Substitutions in a nanobody directed at a LysR family regulator

The target was a bacterial LysR family transcriptional regulator, with the sequence: MKIIQLEYFLAIVKYNSFTKAAQFLHISQPSLTATIKKMEADLGYDLFTRSTKDIKITEKGIQFYRYASELVQQYRSTMEKMYDLSVTSEPRIKIGTLESTNQWIANLIRKHHSDYPEQQYRSTMEKMYD

The starting nanobody, numbered sequentially along its chain, was: QVQLVESGGGLVQAGDSLRLSCAASGRTDDIVLMGWFRQAPGKERERVASIIWKNGSTDYADSVKGRFTISRDNAKRTLYLQMNTLKPEDTAVYYCAADDFDFRTYWGQGTQVTVSS

In silico complex, binder last:
């Protein structure tokens, strides 16, 4: 299980919509759905139940959310500490609540390094996860 | 940036009911999940119940299933825990918690529930 798969799950819960989560993550909705199904197969339990209108998260899905949220937050915190070892760092800019982990990492790198175009940051971050 | 204030704790007898409330204020539009935790003296904090704010999906610890009910009033930004058939082992400080879009967890200061034999 990779961090990016956890972020996909967390985005679905945040936005309460596979479609909106896929838009936020900049991936196709079929790709997001396939990732969730792969995770559920590997885990041996469902994270979501089928619903005709609304997403329904399972009880194990809510518990999984807490573990996934903790792990992603620890990953981001650890990355921030590693970049803070730079003595030339500018003051950090708080990253908004609607950003994916990839966007968050790209902003952190840009804050501590010279100018990367945003498309370059996103592509680089996706390669690091894969 | 989210403040949580619990109320409704107290001293009750085994078998009694109690209702806890948690009022959320501040930047509450970004809340994803709320829940109740509890901590008895000398023990680690444990999950009691959780609710996904937007869709109402719930989760309960096995020790409270069938006895406790979590609910929310979205208009008042208030979380509730209805605790029925209380047992001495339910004695603890009960904490309200909220998770936001940035994976931050905010905690209330807690409310004491004491269940005597």
């Amino acid at each position: 299980m990779k961090i990016i798969q956890l972020e996909y799950f967390l985005a679905i819960v945040k936005y309460n919509s596979f479609t909106k989560a896929a838009q936020f993550l900049h991936i196709s909705q079929p790709s997001l759905t396939a990732t969730i199904k792969k995770m559920e197969a590997d885990l041996g339990y469902d994270l979501f139940t089928r619903s005709t209108k609304d997403i329904k998260i399972t009880e194990k899905g809510i518990q999984f959310y807490r573990y996934a949220s903790e792990l992603v937050q620890q990953y981001r915190s650890t990355m921030e500490k590693m970049y803070d070892l730079s003595v030339t760092s500018e003051p950090r800019i708080k990253i908004g609540t609607l950003e994916s982990t990839n966007q968050w990492i790209a902003n952190l790198i840009r804050k501590h390094h010279s100018d990367y175009p945003e498309q370059q940051y996103r592509s680089t971050m996706e390669k690091m996860y894969d | 940036q989210v403040q949580l204030v619990e109320s409704g704790g107290g001293l009750v007898q085994a078998g009694d009911s109690l209702r806890l409330s948690c009022a959320a204020s501040g930047r509450t539009d970004d809340i994803v999940l709320m829940g109740w935790f509890r901590q008895a003296p000398g023990k680690e904090r444990e999950r009691v119940a959780s609710i996904i704010w937007k869709n109402g999906s719930t989760d309960y610890a096995d020790s409270v299933k069938g006895r406790f009910t979590i609910s929310r009033d979205n208009a008042k930004r208030t979380l509730y825990l209805q605790m029925n058939t209380l047992k001495p082992e339910d004695t603890a400080v009960y904490y309200c918690a909220a998770d936001d879009f940035d994976f931050r967890t905010y905690w209330g200061q807690g409310t004491q529930v004491t269940v005597s034999s």

All structures and changes in binding were predicted by computation, and none was confirmed by measurement.

1. With S50->W/I52->F in CDR2, the binder was predicted to rank far below the starting design, which remained the template (the best design so far). Binder S50 had hydrogen-bonded to target R66, whereas W50 only rested against R66 and I62. F52 added target V13 and Y65 to the contacts of I52, but framework F37 and R47 lost target R66 and Q63, respectively. Two aromatic rings may have been too bulky here.

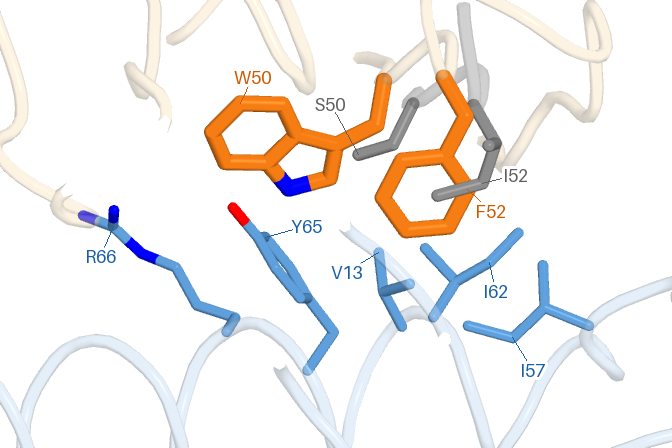
S50->W/I52->F near target V13, I57, I62, Y65 and R66, with old side chains gray, new ones orange and target residues blue. These views use one predicted model apiece and draw its polar contacts as dashes; the description keeps to bonds found in a majority of the models.

2. If N55->Y/F101->Y were adopted, the template was expected to be much the better binder. In the template, N55 of CDR2 hydrogen-bonded to target N16, and F101 of CDR3 lay against target K14, T97 and L98. The mutant could not be placed reliably on the target, so the effects of the two tyrosines were unresolved.

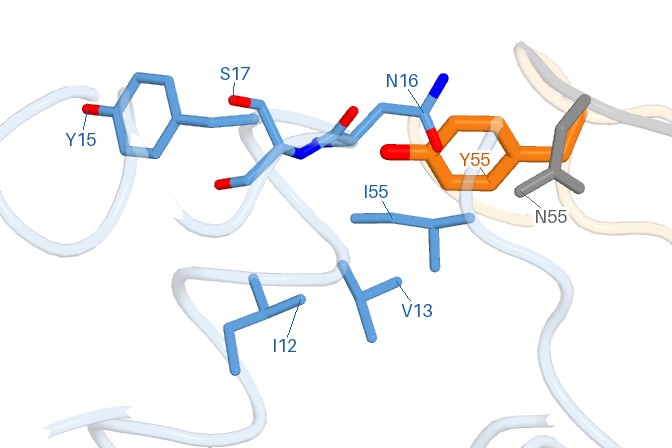
N55->Y, overlaid on the template's pose, near target V13, Y15 and N16.

3. Given D99->H/F103->V in CDR3, binding was expected to improve, and this mutant became the template. H99 replaced a salt bridge to target R66 with a hydrogen bond and side-chain contact. V103 gave up target L10 but kept S69, V72 and Q73. Meanwhile, binder D30 gained a salt bridge to target K14, and F101 reached target A11 and F24. The smaller valine may have let the loops settle better, although neither substitution was tested alone here.

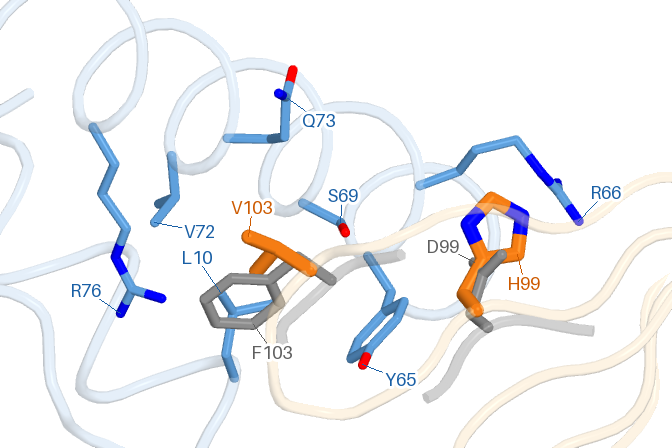
D99->H/F103->V near target L10, R66, S69, V72 and Q73.

4. With the new template as the baseline, D30->S/D100->Q sharply lowered predicted affinity. Serine removed the CDR1 charge that had paired with target K14, while D100 in CDR3 had only grazed target Y65. The lost ion pair was a plausible cause, but the mutant had no dependable modelled pose with which to check this.

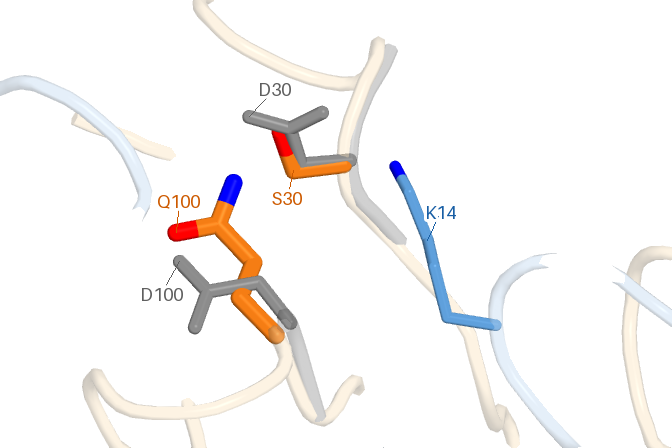
D30->S/D100->Q, overlaid on the template's pose, near target K14.

5. The pair V32->L/K54->I was computed to be strongly unfavorable for binding. V32 of CDR1 had nestled against target V13, K14 and Y65, and K54 of CDR2 against target N16. A longer leucine might have crowded the first site, or isoleucine might have suited the polar second site poorly. The mutant's placement was too uncertain to tell.

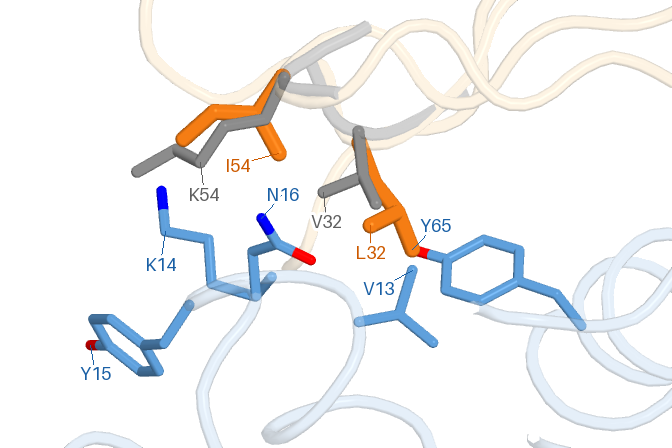
V32->L/K54->I, overlaid on the template's pose, near target V13, K14, N16 and Y65.

6. The model suggested that I52->L/F101->L greatly hindered recognition of the target. Binder I52 had covered target V13, I57 and I62, and F101 had met target A11, K14, F24 and L98. Both replacements preserved hydrophobicity, yet no reliable complex emerged, suggesting that shape mattered at one or both sites.

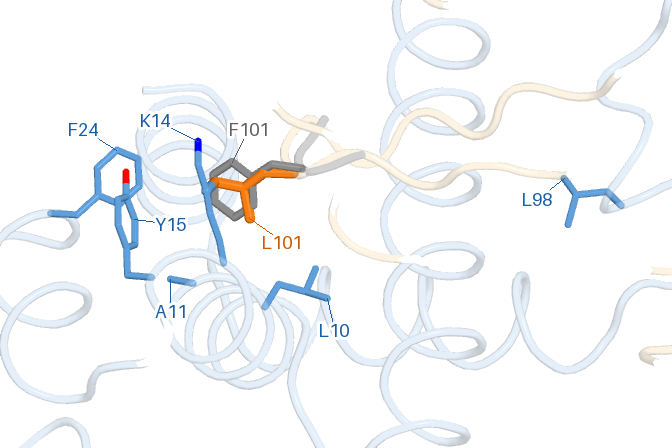
F101->L near target A11, K14, F24 and L98.

7. With L33->W/V103->I, the mutant ranked below the template in predicted binding. W33 in CDR1 added target R66 to the leucine's contact with Y65, while I103 kept target S69 and V72 but lost Q73. The binder shifted, breaking the salt bridge from D30 to target K14 and bringing its R47 near the like-charged target R66. These changes may have outweighed the added contacts.

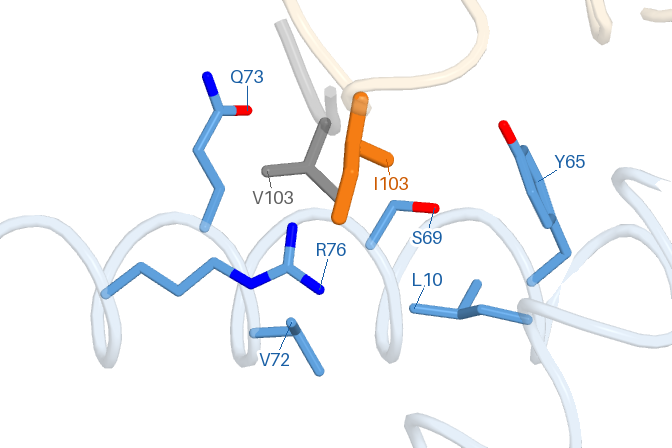
V103->I near target S69, V72 and Q73.

8. If H99->D/V103->G were adopted, the mutant was expected roughly to match the template, which was retained. D99 restored the salt bridge to target R66, while G103 only brushed target S69 and Q73. Binder D30 lost target K14, and F101 lost target A11 and F24 but gained a backbone hydrogen bond to K14. Since this mutant differed from the start only at position 103, removing that phenylalanine probably explained much of the gain in mutant 3.

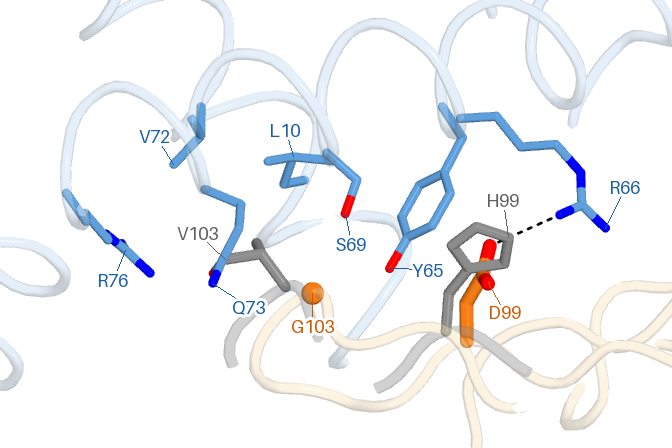
H99->D/V103->G near target R66, S69, V72 and Q73.

9. Given L33->W alone, binding was expected to be greatly diminished. The tryptophan again touched target Y65 and R66, and again the binder moved. CDR3 made new contacts, but binder R47 lost its hydrogen bond to target Q63. Both mutants carrying W33 had shifted, suggesting that the large ring could not be housed in the template's orientation.

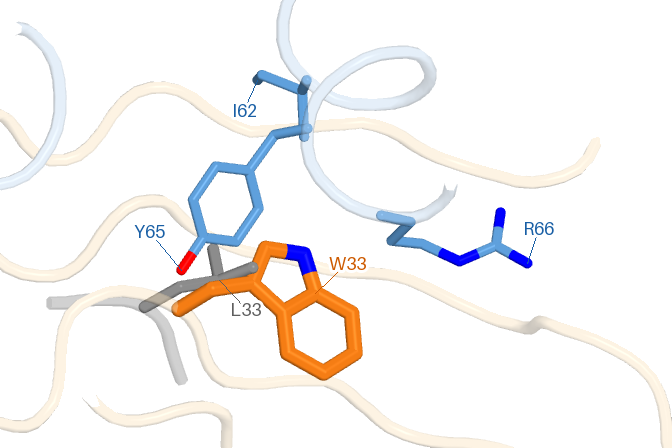
L33->W near target I62, Y65 and R66.

10. Relative to the template, T58->I/Y106->R lowered predicted affinity. Binder position 58 in CDR2 only skirted target E59 and I62 with either side chain, and position 106 in CDR3 made no lasting contact. Elsewhere, binder D30, D59 and F101 lost contacts with target K14, Q63 and A11, respectively. Any effect seemed indirect, since the substituted residues' own contacts did not explain it.

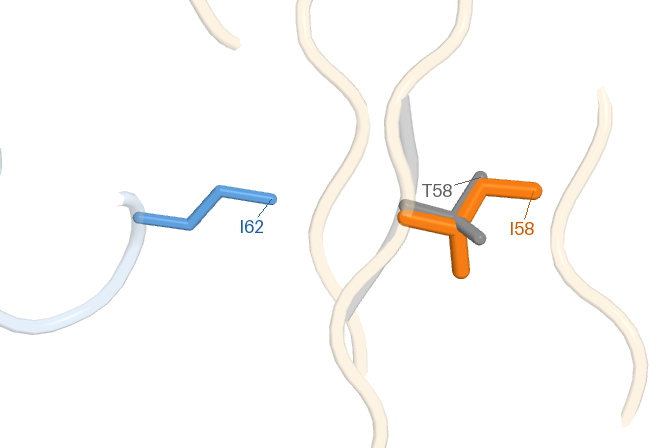
T58->I near target I62.

11. The single substitution F101->L was computed to be strongly unfavorable for binding, and the mutant had no trustworthy pose. Leucine probably could not reproduce the broad, flat surface that phenylalanine presented to target A11, K14, F24 and L98. This change alone was sufficient for a decline like that of mutant 6, leaving the effect of I52->L unknown.

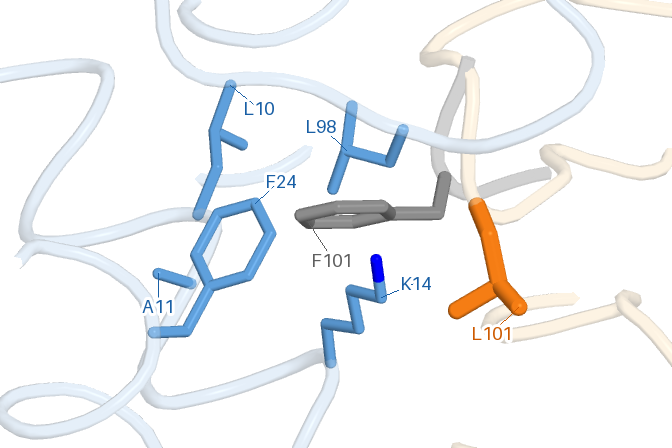
F101->L near target L10, A11, K14, F24 and L98.

12. The model suggested that S57->A in CDR2 enhanced recognition of the target, and this mutant became the template. Serine and alanine both made only glancing contact with target I57 and I62, so the contacts did not account for the gain. Removing a hydroxyl beside two nonpolar side chains may have helped.

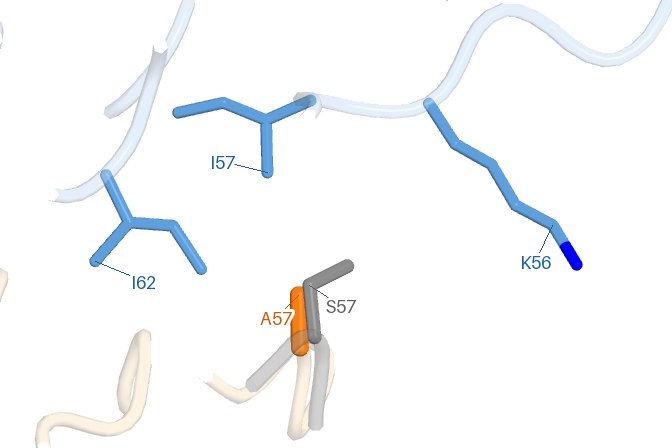
Binder S57->A near target K56, I57 and I62.

13. With D29->L/A57->R, the binder was predicted to rank far below the template. D29 of CDR1 had lain at the fringe of target K14, and binder A57 beside target I57 and I62. The substitutions removed a negative charge near a lysine and put a long cation beside nonpolar residues. Either could have mattered, and no credible pose was obtained.

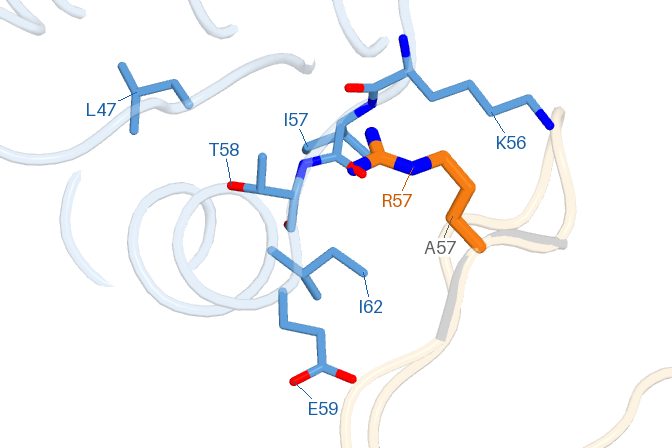
Binder A57->R, overlaid on the template's pose, near target K56, I57, E59 and I62.

14. If D30->E/V103->A were adopted, the template was expected to remain by far the better binder. Despite keeping the charge, E30 did not maintain the salt bridge to target K14. A103 retained target S69 and Q73 but lost V72 and R76, and CDR2 lost contacts with target V13, N16 and I57. Because glycine at 103 had been tolerated alongside D99, the smaller side chain could not simply be blamed.

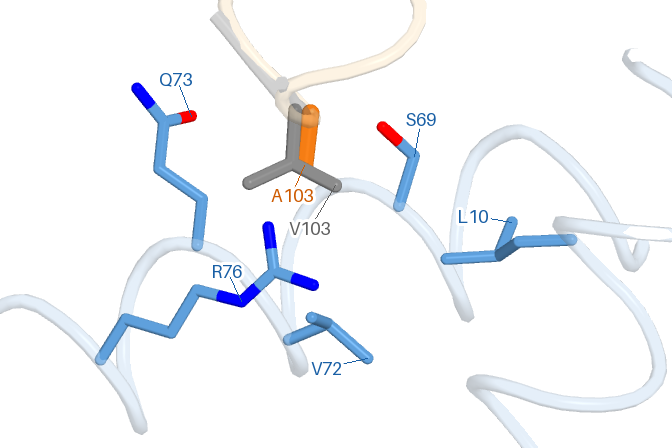
V103->A near target S69, V72, Q73 and R76.

15. Given D29->F, binding was expected to fall steeply, and the complex could not be modelled with confidence. The aspartate's faint contact with target K14 did little to explain so large an effect. Its charge, or its influence on the shape of CDR1, may have mattered, which would also fit mutant 13.

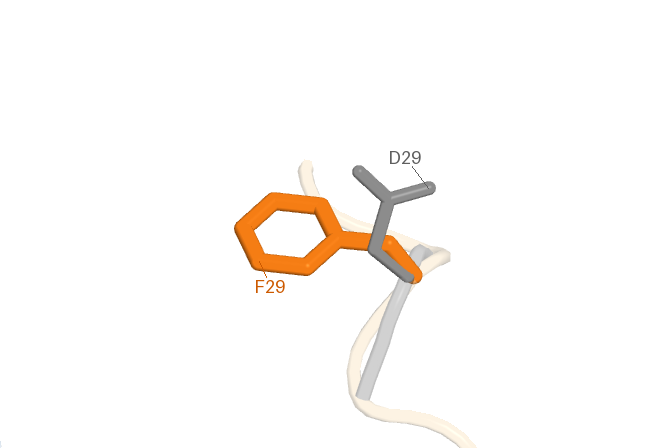
D29->F, overlaid on the template's pose, with no target residue close enough to be drawn.

16. Against the template baseline, the reversion V103->F lowered predicted affinity. The ring regained target L10 and kept S69, V72 and R76, but lost Q73. In CDR1, D30 lost its salt bridge to target K14, and V32 lost target V13 and K14. This isolated substitution supported the inference that a bulky residue at 103 disturbed the fit elsewhere.

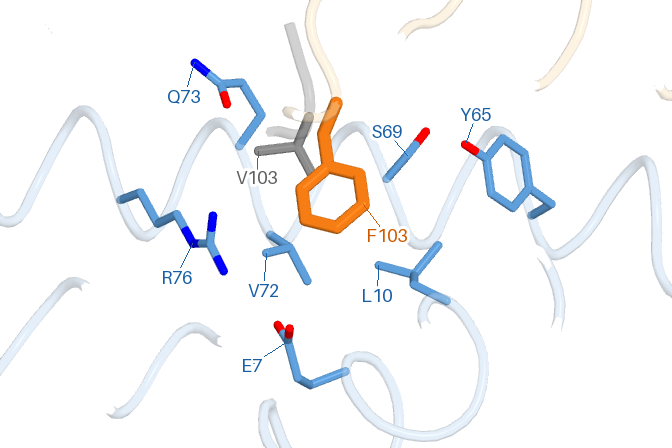
V103->F near target L10, S69, V72 and R76.

17. The combination A57->V/R104->I was computed to be strongly unfavorable for binding. Binder A57 had only skimmed target I57 and I62, and R104 in CDR3 had scarcely reached target T97. A branched residue may have been too large at binder position 57, but with two changes and an uncertain pose, the cause stayed open.

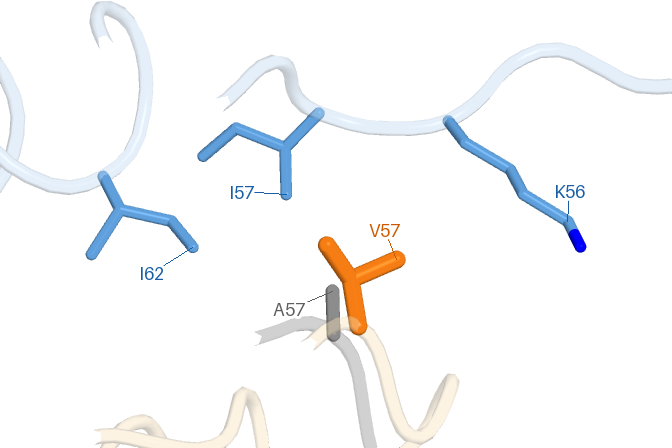
Binder A57->V near target K56, I57 and I62.

18. The model suggested that K54->N/T58->S enhanced recognition of the target, and this mutant became the template. Binder K54 had leaned against target N16, whereas N54 hydrogen-bonded to the backbone of target V13 and K14. S58, like the threonine, stayed marginal to target E59 and I62. A short amide is well suited to meeting exposed backbone near a helix end, although its contribution was not separated from that of the serine.

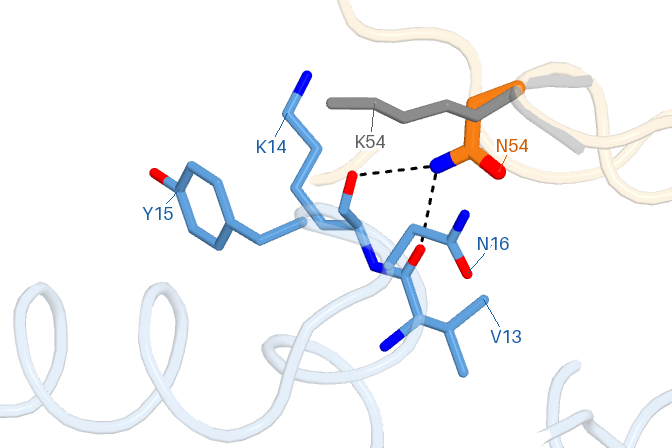
K54->N near target V13, K14, Y15 and N16.

The best design overall was mutant 18, which carried K54->N/S57->A/T58->S/D99->H/F103->V. It was predicted to bind far better than the start, with a confidently modelled interface. Its sequence was: QVQLVESGGGLVQAGDSLRLSCAASGRTDDIVLMGWFRQAPGKERERVASIIWNNGASDYADSVKGRFTISRDNAKRTLYLQMNTLKPEDTAVYYCAAHDFDVRTYWGQGTQVTVSS

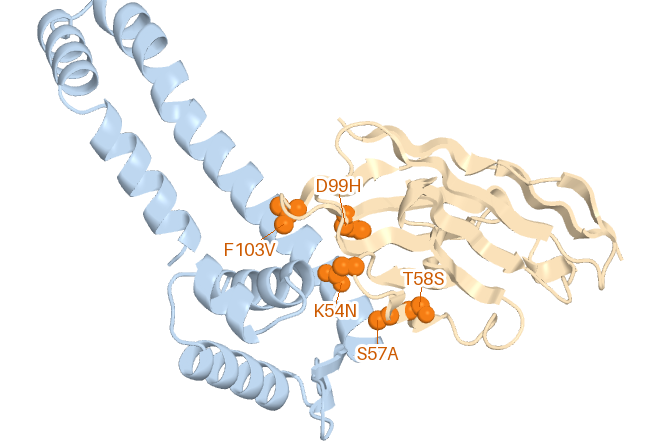
The final complex, with the target pale blue, the binder pale orange and side chains that differ from the start as orange spheres.

The predictions favored a nonpolar core of well-fitted side chains. Binder F101 supplied an aromatic ring for target L10, A11, K14 and F24. Medium-sized aliphatic residues at binder positions 32, 33 and 52 covered target V13, I57, I62 and Y65, and a compact valine at 103 lay along target S69, V72, Q73 and R76. Target R66 accepted either histidine or aspartate at binder position 99 in the combinations tried.

Around this core, the favored design paired binder D30 with target K14 and binder K65 with target E59. Asparagines at binder positions 54 and 55 hydrogen-bonded to the target's V13 and K14 backbone and to N16, respectively, and alanine was preferred to serine at 57. The predictions argued against tryptophan at 33, leucine at 101, and phenylalanine at 29 or 103. Less certainly, because the evidence came from paired substitutions, they also disfavored replacing D30 or enlarging binder residues 50, 52 and 57.